# Nanobody substitutions against a Cu(I)-responsive transcriptional regulator

The target was a Cu(I)-responsive transcriptional regulator from Pseudomonadota: MNISEAARRSGLSSKTIRYYEDIQLINPAERGANGYRQYNDRAVRELLFLARSREVGFNLEESSQLLGLLRDSARHSVHAKNLVLEKAEQLQQRISQLEAMQDVLRTMAQRCNGDEGPDCAILDDLAGLEVSS

The starting nanobody, numbered sequentially like the target, was: EVQLVESGGGLVQPGGSLRLSCAASDYISSFDGMGWYRQAPGKGREFVAAILSKGLTKYADSVKGRFTISRDNSKNTVYLQMNSLRAEDTAVYYCAALRSRYDADFYWGQGTQVTVSS

Computed backbone of the complex, before any changes:
Amino acid sequence: MNISEAARRSGLSSKTIRYYEDIQLINPAERGANGYRQYNDRAVRELLFLARSREVGFNLEESSQLLGLLRDSARHSVHAKNLVLEKAEQLQQRISQLEAMQDVLRTMAQRCNGDEGPDCAILDDLAGLEVSS
Amino acid sequence: EVQLVESGGGLVQPGGSLRLSCAASDYISSFDGMGWYRQAPGKGREFVAAILSKGLTKYADSVKGRFTISRDNSKNTVYLQMNSLRAEDTAVYYCAALRSRYDADFYWGQGTQVTVSS
């Protein structure tokens, strides 16, 4: 299939497919008799694999490592498991950070009456004003 | 807005060396990959080398063993050390950076000329 069809099936742009080819994440496209790039079903499956790994949150380098394990018939599944568990831990740390930020905002909101008057502890905190309790 | 500025190009004799630099206006750690492409007169833009976010390097077969890509995060700069230069390495060298998760939205520099001639 041509690059436009490979892009449609993988969900990647043609520009992204060319980049992955350039940096050797996937094998160079074969050329048909007319010189156009041709992508076989294996190439499209590998492009889908890369797209899905990126969607889960793996960076390009981690996605490359996972693709290498997929291709390696002598692979040890523990290597893939460790990459996934490491990513899951990174995501948990980010969730904890976001929860801490949320708690700060909720605490600020509790300190403000939310009335139509001019006094607002939220605005004072954000402006850097000291507030005597 | 990302700006990439190349430097270090010039005229060099065959077998000589040059080091190209690419300074970024944003933290280079925020890019999925950075690297170099080149374009000789009358030809399309050709991949040369890339360095990915965790330091994995990739090279075109034509430059393996002669070129080395590296980075200095504290200077927001990517380097291309070019050794054993040949006439076929003559081209405009462009720095490229990729940030997009799904798209190959490249940020490109203006290019720096490398000429290998006696």

Nothing was measured, and all structures and effects on binding are computed predictions.

## Contacts of the three CDR loops

Step 1 introduced L52->E + G55->R + L56->N into CDR2 of the starting template. Binder L52 and L56 had rested against target E61, to which the backbones of positions 55 and 56 were hydrogen-bonded. The variant ranked lower. It had no reliable pose, but an acid beside E61 and the loss of a flexible glycine were plausible liabilities.

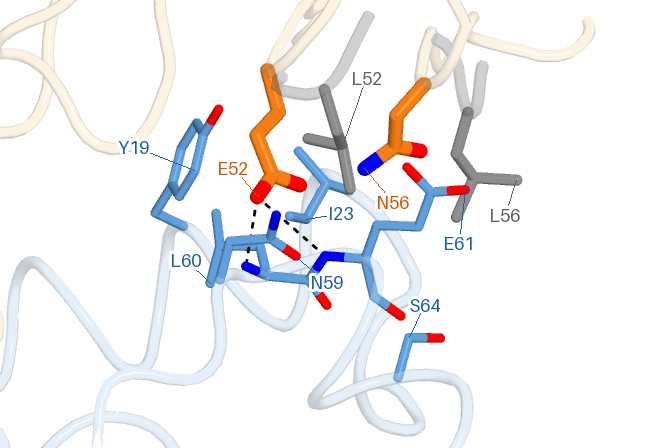
L52->E and L56->N near target I23, L60 and E61, with old side chains gray, new ones orange and target residues blue. Here and below, any dashes link polar atoms that lie close in one sampled model; the text goes by what most predictions agree on, which may be fewer bonds.

Step 2, L56->Y + R101->W + A104->W, replaced the leucine on target E61, a CDR3 arginine that grazed target R54, and an alanine against target T16. It was predicted to be strongly deleterious. No dependable complex emerged, perhaps because the aromatic rings were too bulky together.

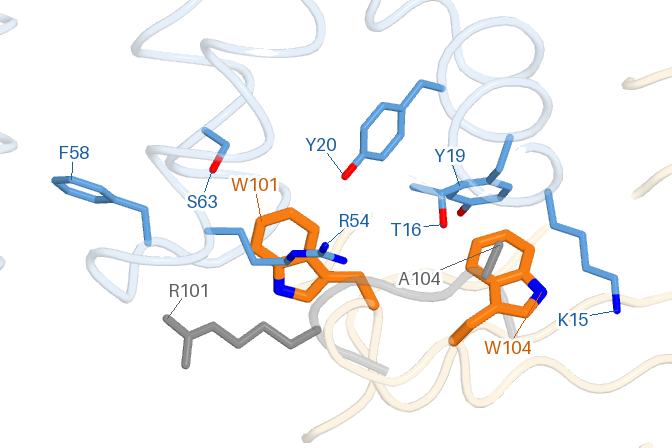
R101->W and A104->W with target T16, Y19, Y20 and R54.

In step 3, K58->L + A104->G + F106->Y altered side chains lying on target I23, on T16, and on K15 and Y19, respectively. The combination was computed to be highly unfavorable. Its placement was uncertain, although removing a methyl group and adding a hydroxyl may have disturbed nonpolar packing along this target helix.

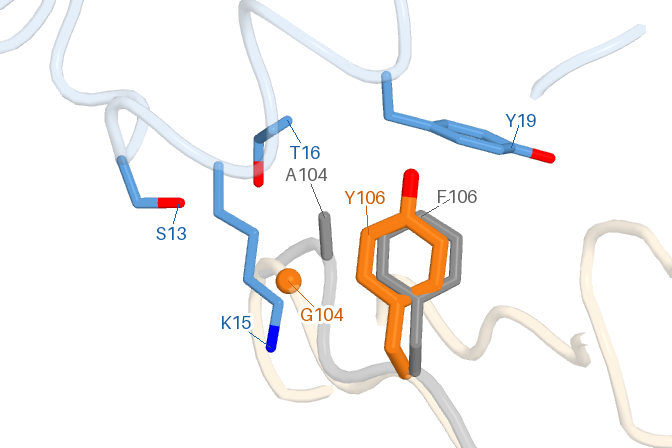
F106->Y and A104->G, superposed on the template's pose, beside target K15, T16 and Y19.

Step 4 was G33->L + Y59->Q + R101->Y. Binder G33 in CDR1 had only brushed target Y19, as R101 had target R54, while the backbone of binder Y59 bonded to target Q24. This design ranked far lower, and without a credible pose the cause remained unresolved.

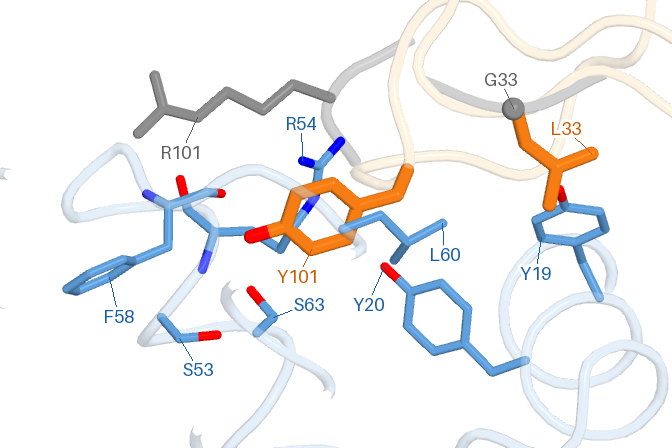
R101->Y and G33->L, overlaid on the template's pose, near target Y19, R54 and L60.

Step 5 combined L52->R + S53->D + D103->G. The leucine had contacted target E61, the serine had hydrogen-bonded to target N59, and the aspartate had skimmed target S13 and T16. The change was predicted to be very harmful. Again the binder could not be placed confidently, though both charged replacements tried at position 52 suggested a site better suited to a nonpolar residue.

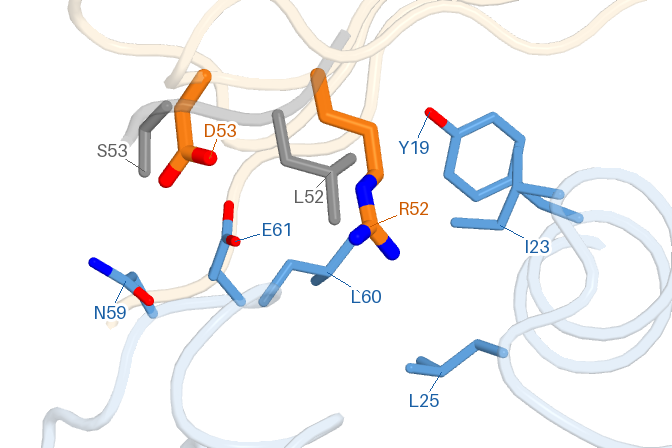
L52->R and S53->D among target I23, N59, L60 and E61.

## CDR3 along the target helices, and its CDR2 flank

Step 6, S100->G + Y102->R, changed a serine at the fringe of target R54 and a tyrosine lying against target E55. It was computed to be strongly favorable and became the template. The G100 backbone hydrogen-bonded to target R54, while binder R102 formed a salt bridge with target E55 and bonded through its backbone to S13 and T16. Binder D103 paired with target K15, although CDR2 lost a hydrogen bond to target N59 and packing on E62. Glycine's flexibility and arginine's charge may have reseated CDR3, but their contributions were not separated.

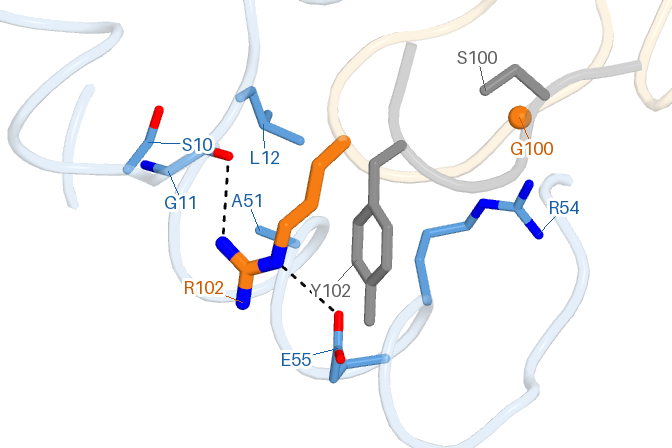
Y102->R and S100->G with target A51, R54 and E55.

Step 7 introduced K54->L + L98->V + A104->L. Binder K54 had contacted target E61 and paired with E62, L98 lay on target Y19, and the A104 backbone bonded to target K15 and T16. The variant ranked higher, and all three substitutions were carried forward. Binder L104 now covered target T16, Y19 and Y20, V98 stayed on Y19, and L54 exchanged the salt bridge for packing on target N59. Binder R102 gave up its backbone bonds and settled on target A51, while D103 engaged target L12 and the S13 backbone. Burying leucine against the tyrosine rings was a likely, though not isolated, source of the gain.

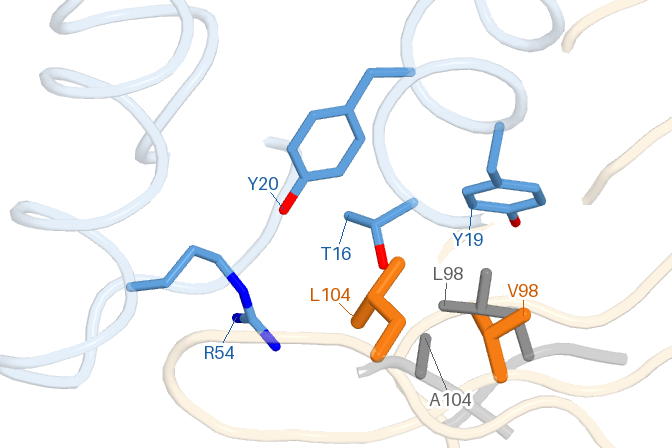
A104->L and L98->V beside target T16, Y19 and Y20.

Step 8, L54->N + K58->F + L104->G, replaced both new leucines and the lysine on target I23. It was predicted to be severely deleterious. Binder G104 scarcely reached target T16, and although F58 touched target I23 and Q24, framework F47 lost I23. Binder positions 54 to 56 also lost their backbone bonds to target E61, so the variant probably suffered at both loops.

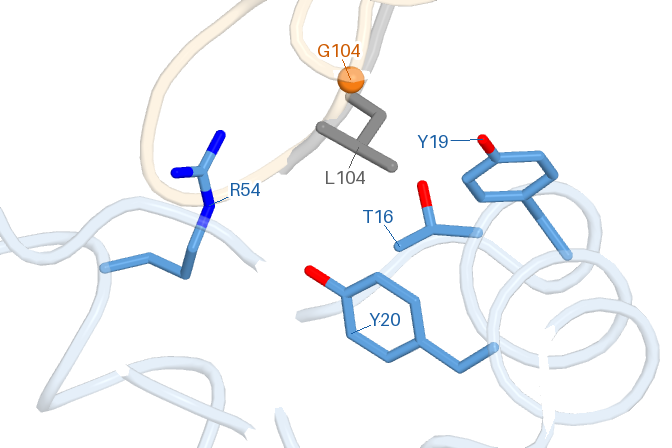
L104->G with target T16, Y19 and Y20.

In step 9, D103->L + L104->N + F106->Y changed the aspartate hydrogen-bonded to target S13 and T16, the leucine on the target tyrosines, and the phenylalanine on target K15, T16 and Y19. The result was computed to be unfavorable. Binder L103 took over target Y19 and Y20 and reached L60, leaving N104 marginal, while Y106 kept K15 and Y19. Relocating the leucine apparently did not compensate for losing the aspartate's hydrogen bonds.

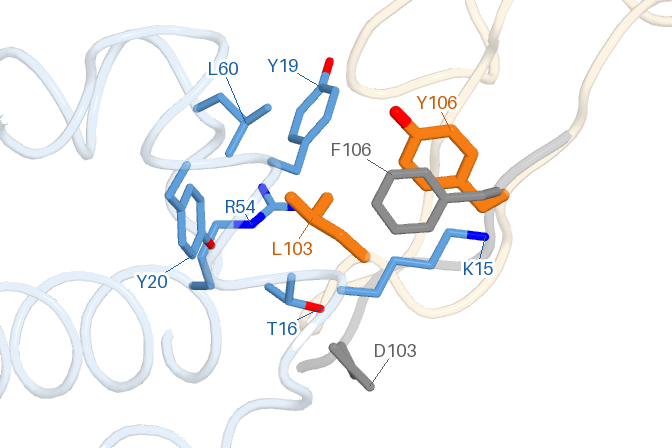
D103->L and F106->Y near target K15, T16, Y19 and Y20, with the old binder superposed on the new pose.

Step 10, R101->Y + R102->V, replaced one arginine that lay on target E55 and bonded to its backbone, and another resting on target A51. The pair was predicted to be neutral, and the template was retained. Binder Y101 reproduced the E55 contacts and V102 touched target A51 and E55, though L104 left target Y20. Neither positive charge seemed essential in this template, which weakened the salt-bridge explanation of step 6.

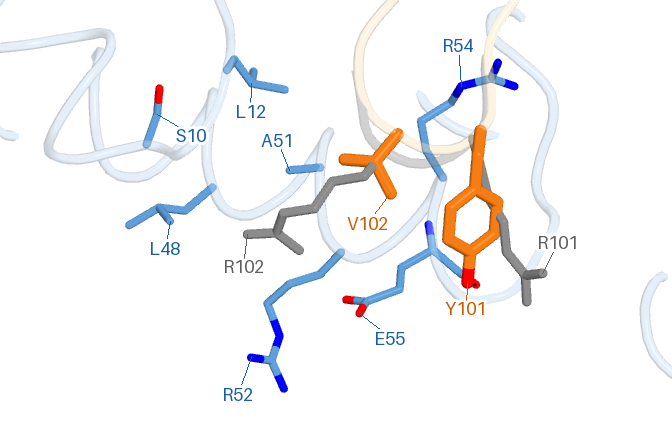
R102->V and R101->Y with target A51, R54 and E55.

## The CDR2 face around target I23

Step 11 made L52->V + K58->W, where the leucine had spanned target I23, L60 and E61 and the lysine lay on I23. It ranked lower than the template. Binder W58 hydrogen-bonded to the target I23 backbone and reached L25, but V52 retained only target L60. Framework Y37 lost its packing on target D22, as did binder L54 on target N59. Valine was probably too short, although tryptophan may also have displaced the binder.

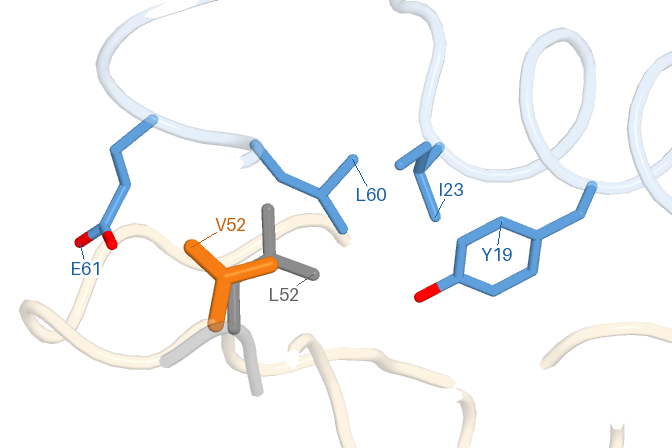
L52->V among target I23, L60 and E61.

## Target S13 to Y20 and neighboring sites

Step 12, D103->H + L104->S + F106->L, altered the binder residues covering target L12 to Y20. It was predicted to be harmful. Binder H103 touched target S13 without hydrogen bonding, S104 bonded to target T16 but abandoned the tyrosines, and L106 only grazed target K15 and Y19. The new polar contact presumably could not replace the lost packing.

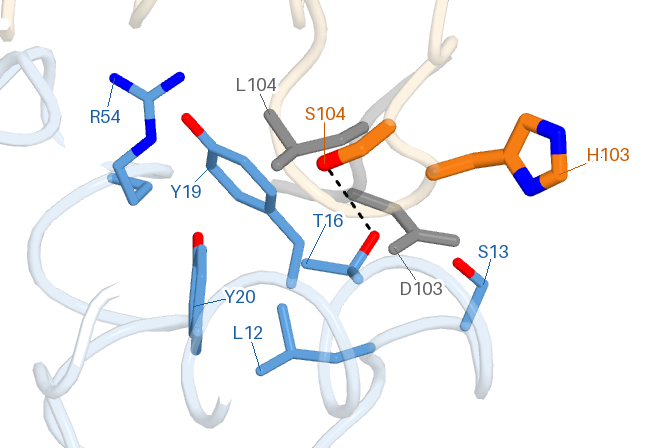
L104->S and D103->H near target S13, T16, Y19 and Y20.

Step 13 was D32->F + L104->Y + F106->Y. Binder D32 had formed a salt bridge with target R54 and touched L60, while the other two lay on target T16 and Y19. The design ranked much lower and had no trustworthy pose. Loss of the charge pair could have contributed, as could crowding at position 104, where tryptophan had also appeared in a poorly ranked variant.

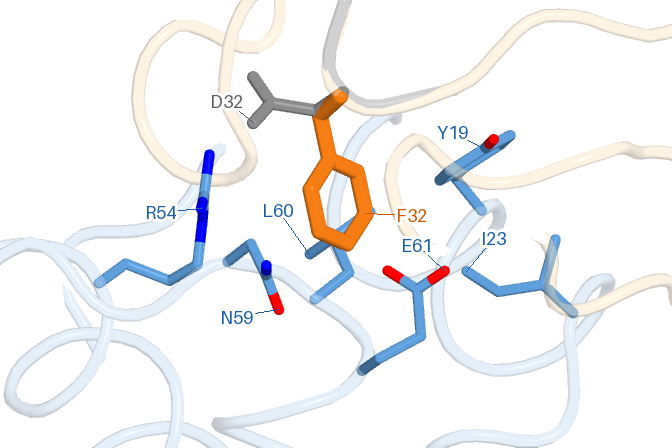
D32->F, laid onto the template's pose, beside target R54 and L60.

Step 14, L54->R + Y59->H + D103->N, changed the binder's contacts with target N59 and E61, with Q24, and with L12, S13 and T16, respectively. It was predicted to be harmless, with no gain to carry forward. Binder R54 paired with target E62, and H59 preserved the backbone bond to target Q24. Binder N103 kept target L12 and the S13 backbone bond but lost the bonds to the S13 and T16 side chains. Asparagine's similar shape probably preserved enough, unless the salt bridge masked a loss.

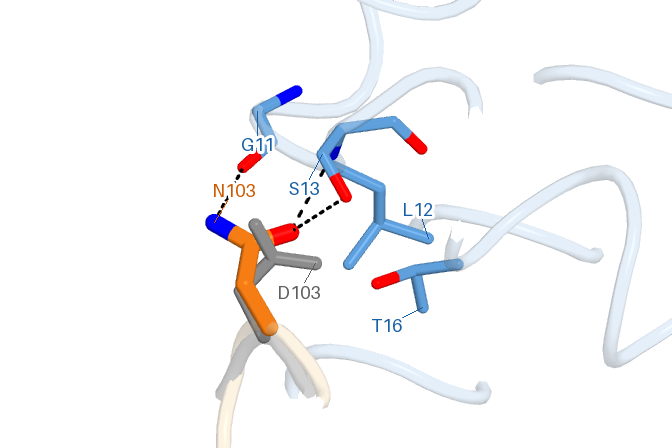
D103->N with target L12, S13 and T16.

Step 15 applied K58->Y + D103->I to the lysine on target I23 and the aspartate bonded to target S13 and T16. This was computed to be unfavorable. Binder Y58 still lay on I23, but I103 merely touched S13, and L104 and F106 lost target Y20 and T16, respectively. A side chain unable to hydrogen-bond probably held CDR3 less well.

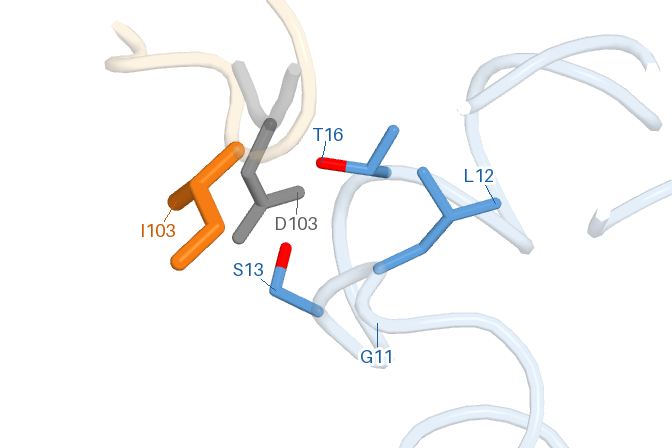
D103->I beside target L12, S13 and T16.

## What the target favored

The best design came from step 7 and carried K54->L + L98->V + S100->G + Y102->R + A104->L. It ranked far higher than the start, with a moderately confident predicted interface.

Its sequence was: EVQLVESGGGLVQPGGSLRLSCAASDYISSFDGMGWYRQAPGKGREFVAAILSLGLTKYADSVKGRFTISRDNSKNTVYLQMNSLRAEDTAVYYCAAVRGRRDLDFYWGQGTQVTVSS

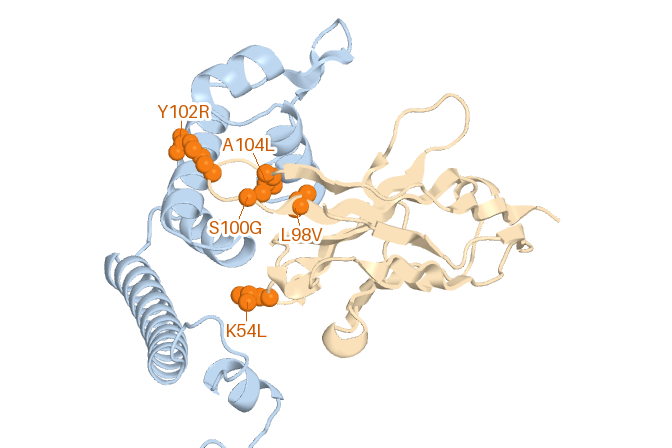
The final complex, with the target pale blue, the binder pale orange and side chains differing from the start as orange spheres.

Because substitutions were always grouped, the preferences at individual positions remained inferences. The predictions favored nonpolar cover for target T16, Y19 and Y20, supplied by binder L104 with V98 and F106 alongside. They favored a small hydrogen-bond acceptor, aspartate or asparagine, at binder position 103 facing target S13, and the G100 backbone and acidic D32 facing target R54. In CDR2, the favored arrangement had L52 spanning target I23 and L60, with the backbone of binder positions 54 to 56 bonded to target E61. Framework Y37 and F47, never varied, covered target D22 and I23.

Binder positions 54, 59, 101 and 102 tolerated some alternatives. The combinations that the predictions disfavored included charged or shorter residues at binder position 52, hydrophobic replacements for K58 or D103, any replacement tried for F106, and glycine, small polar or aromatic residues at position 104.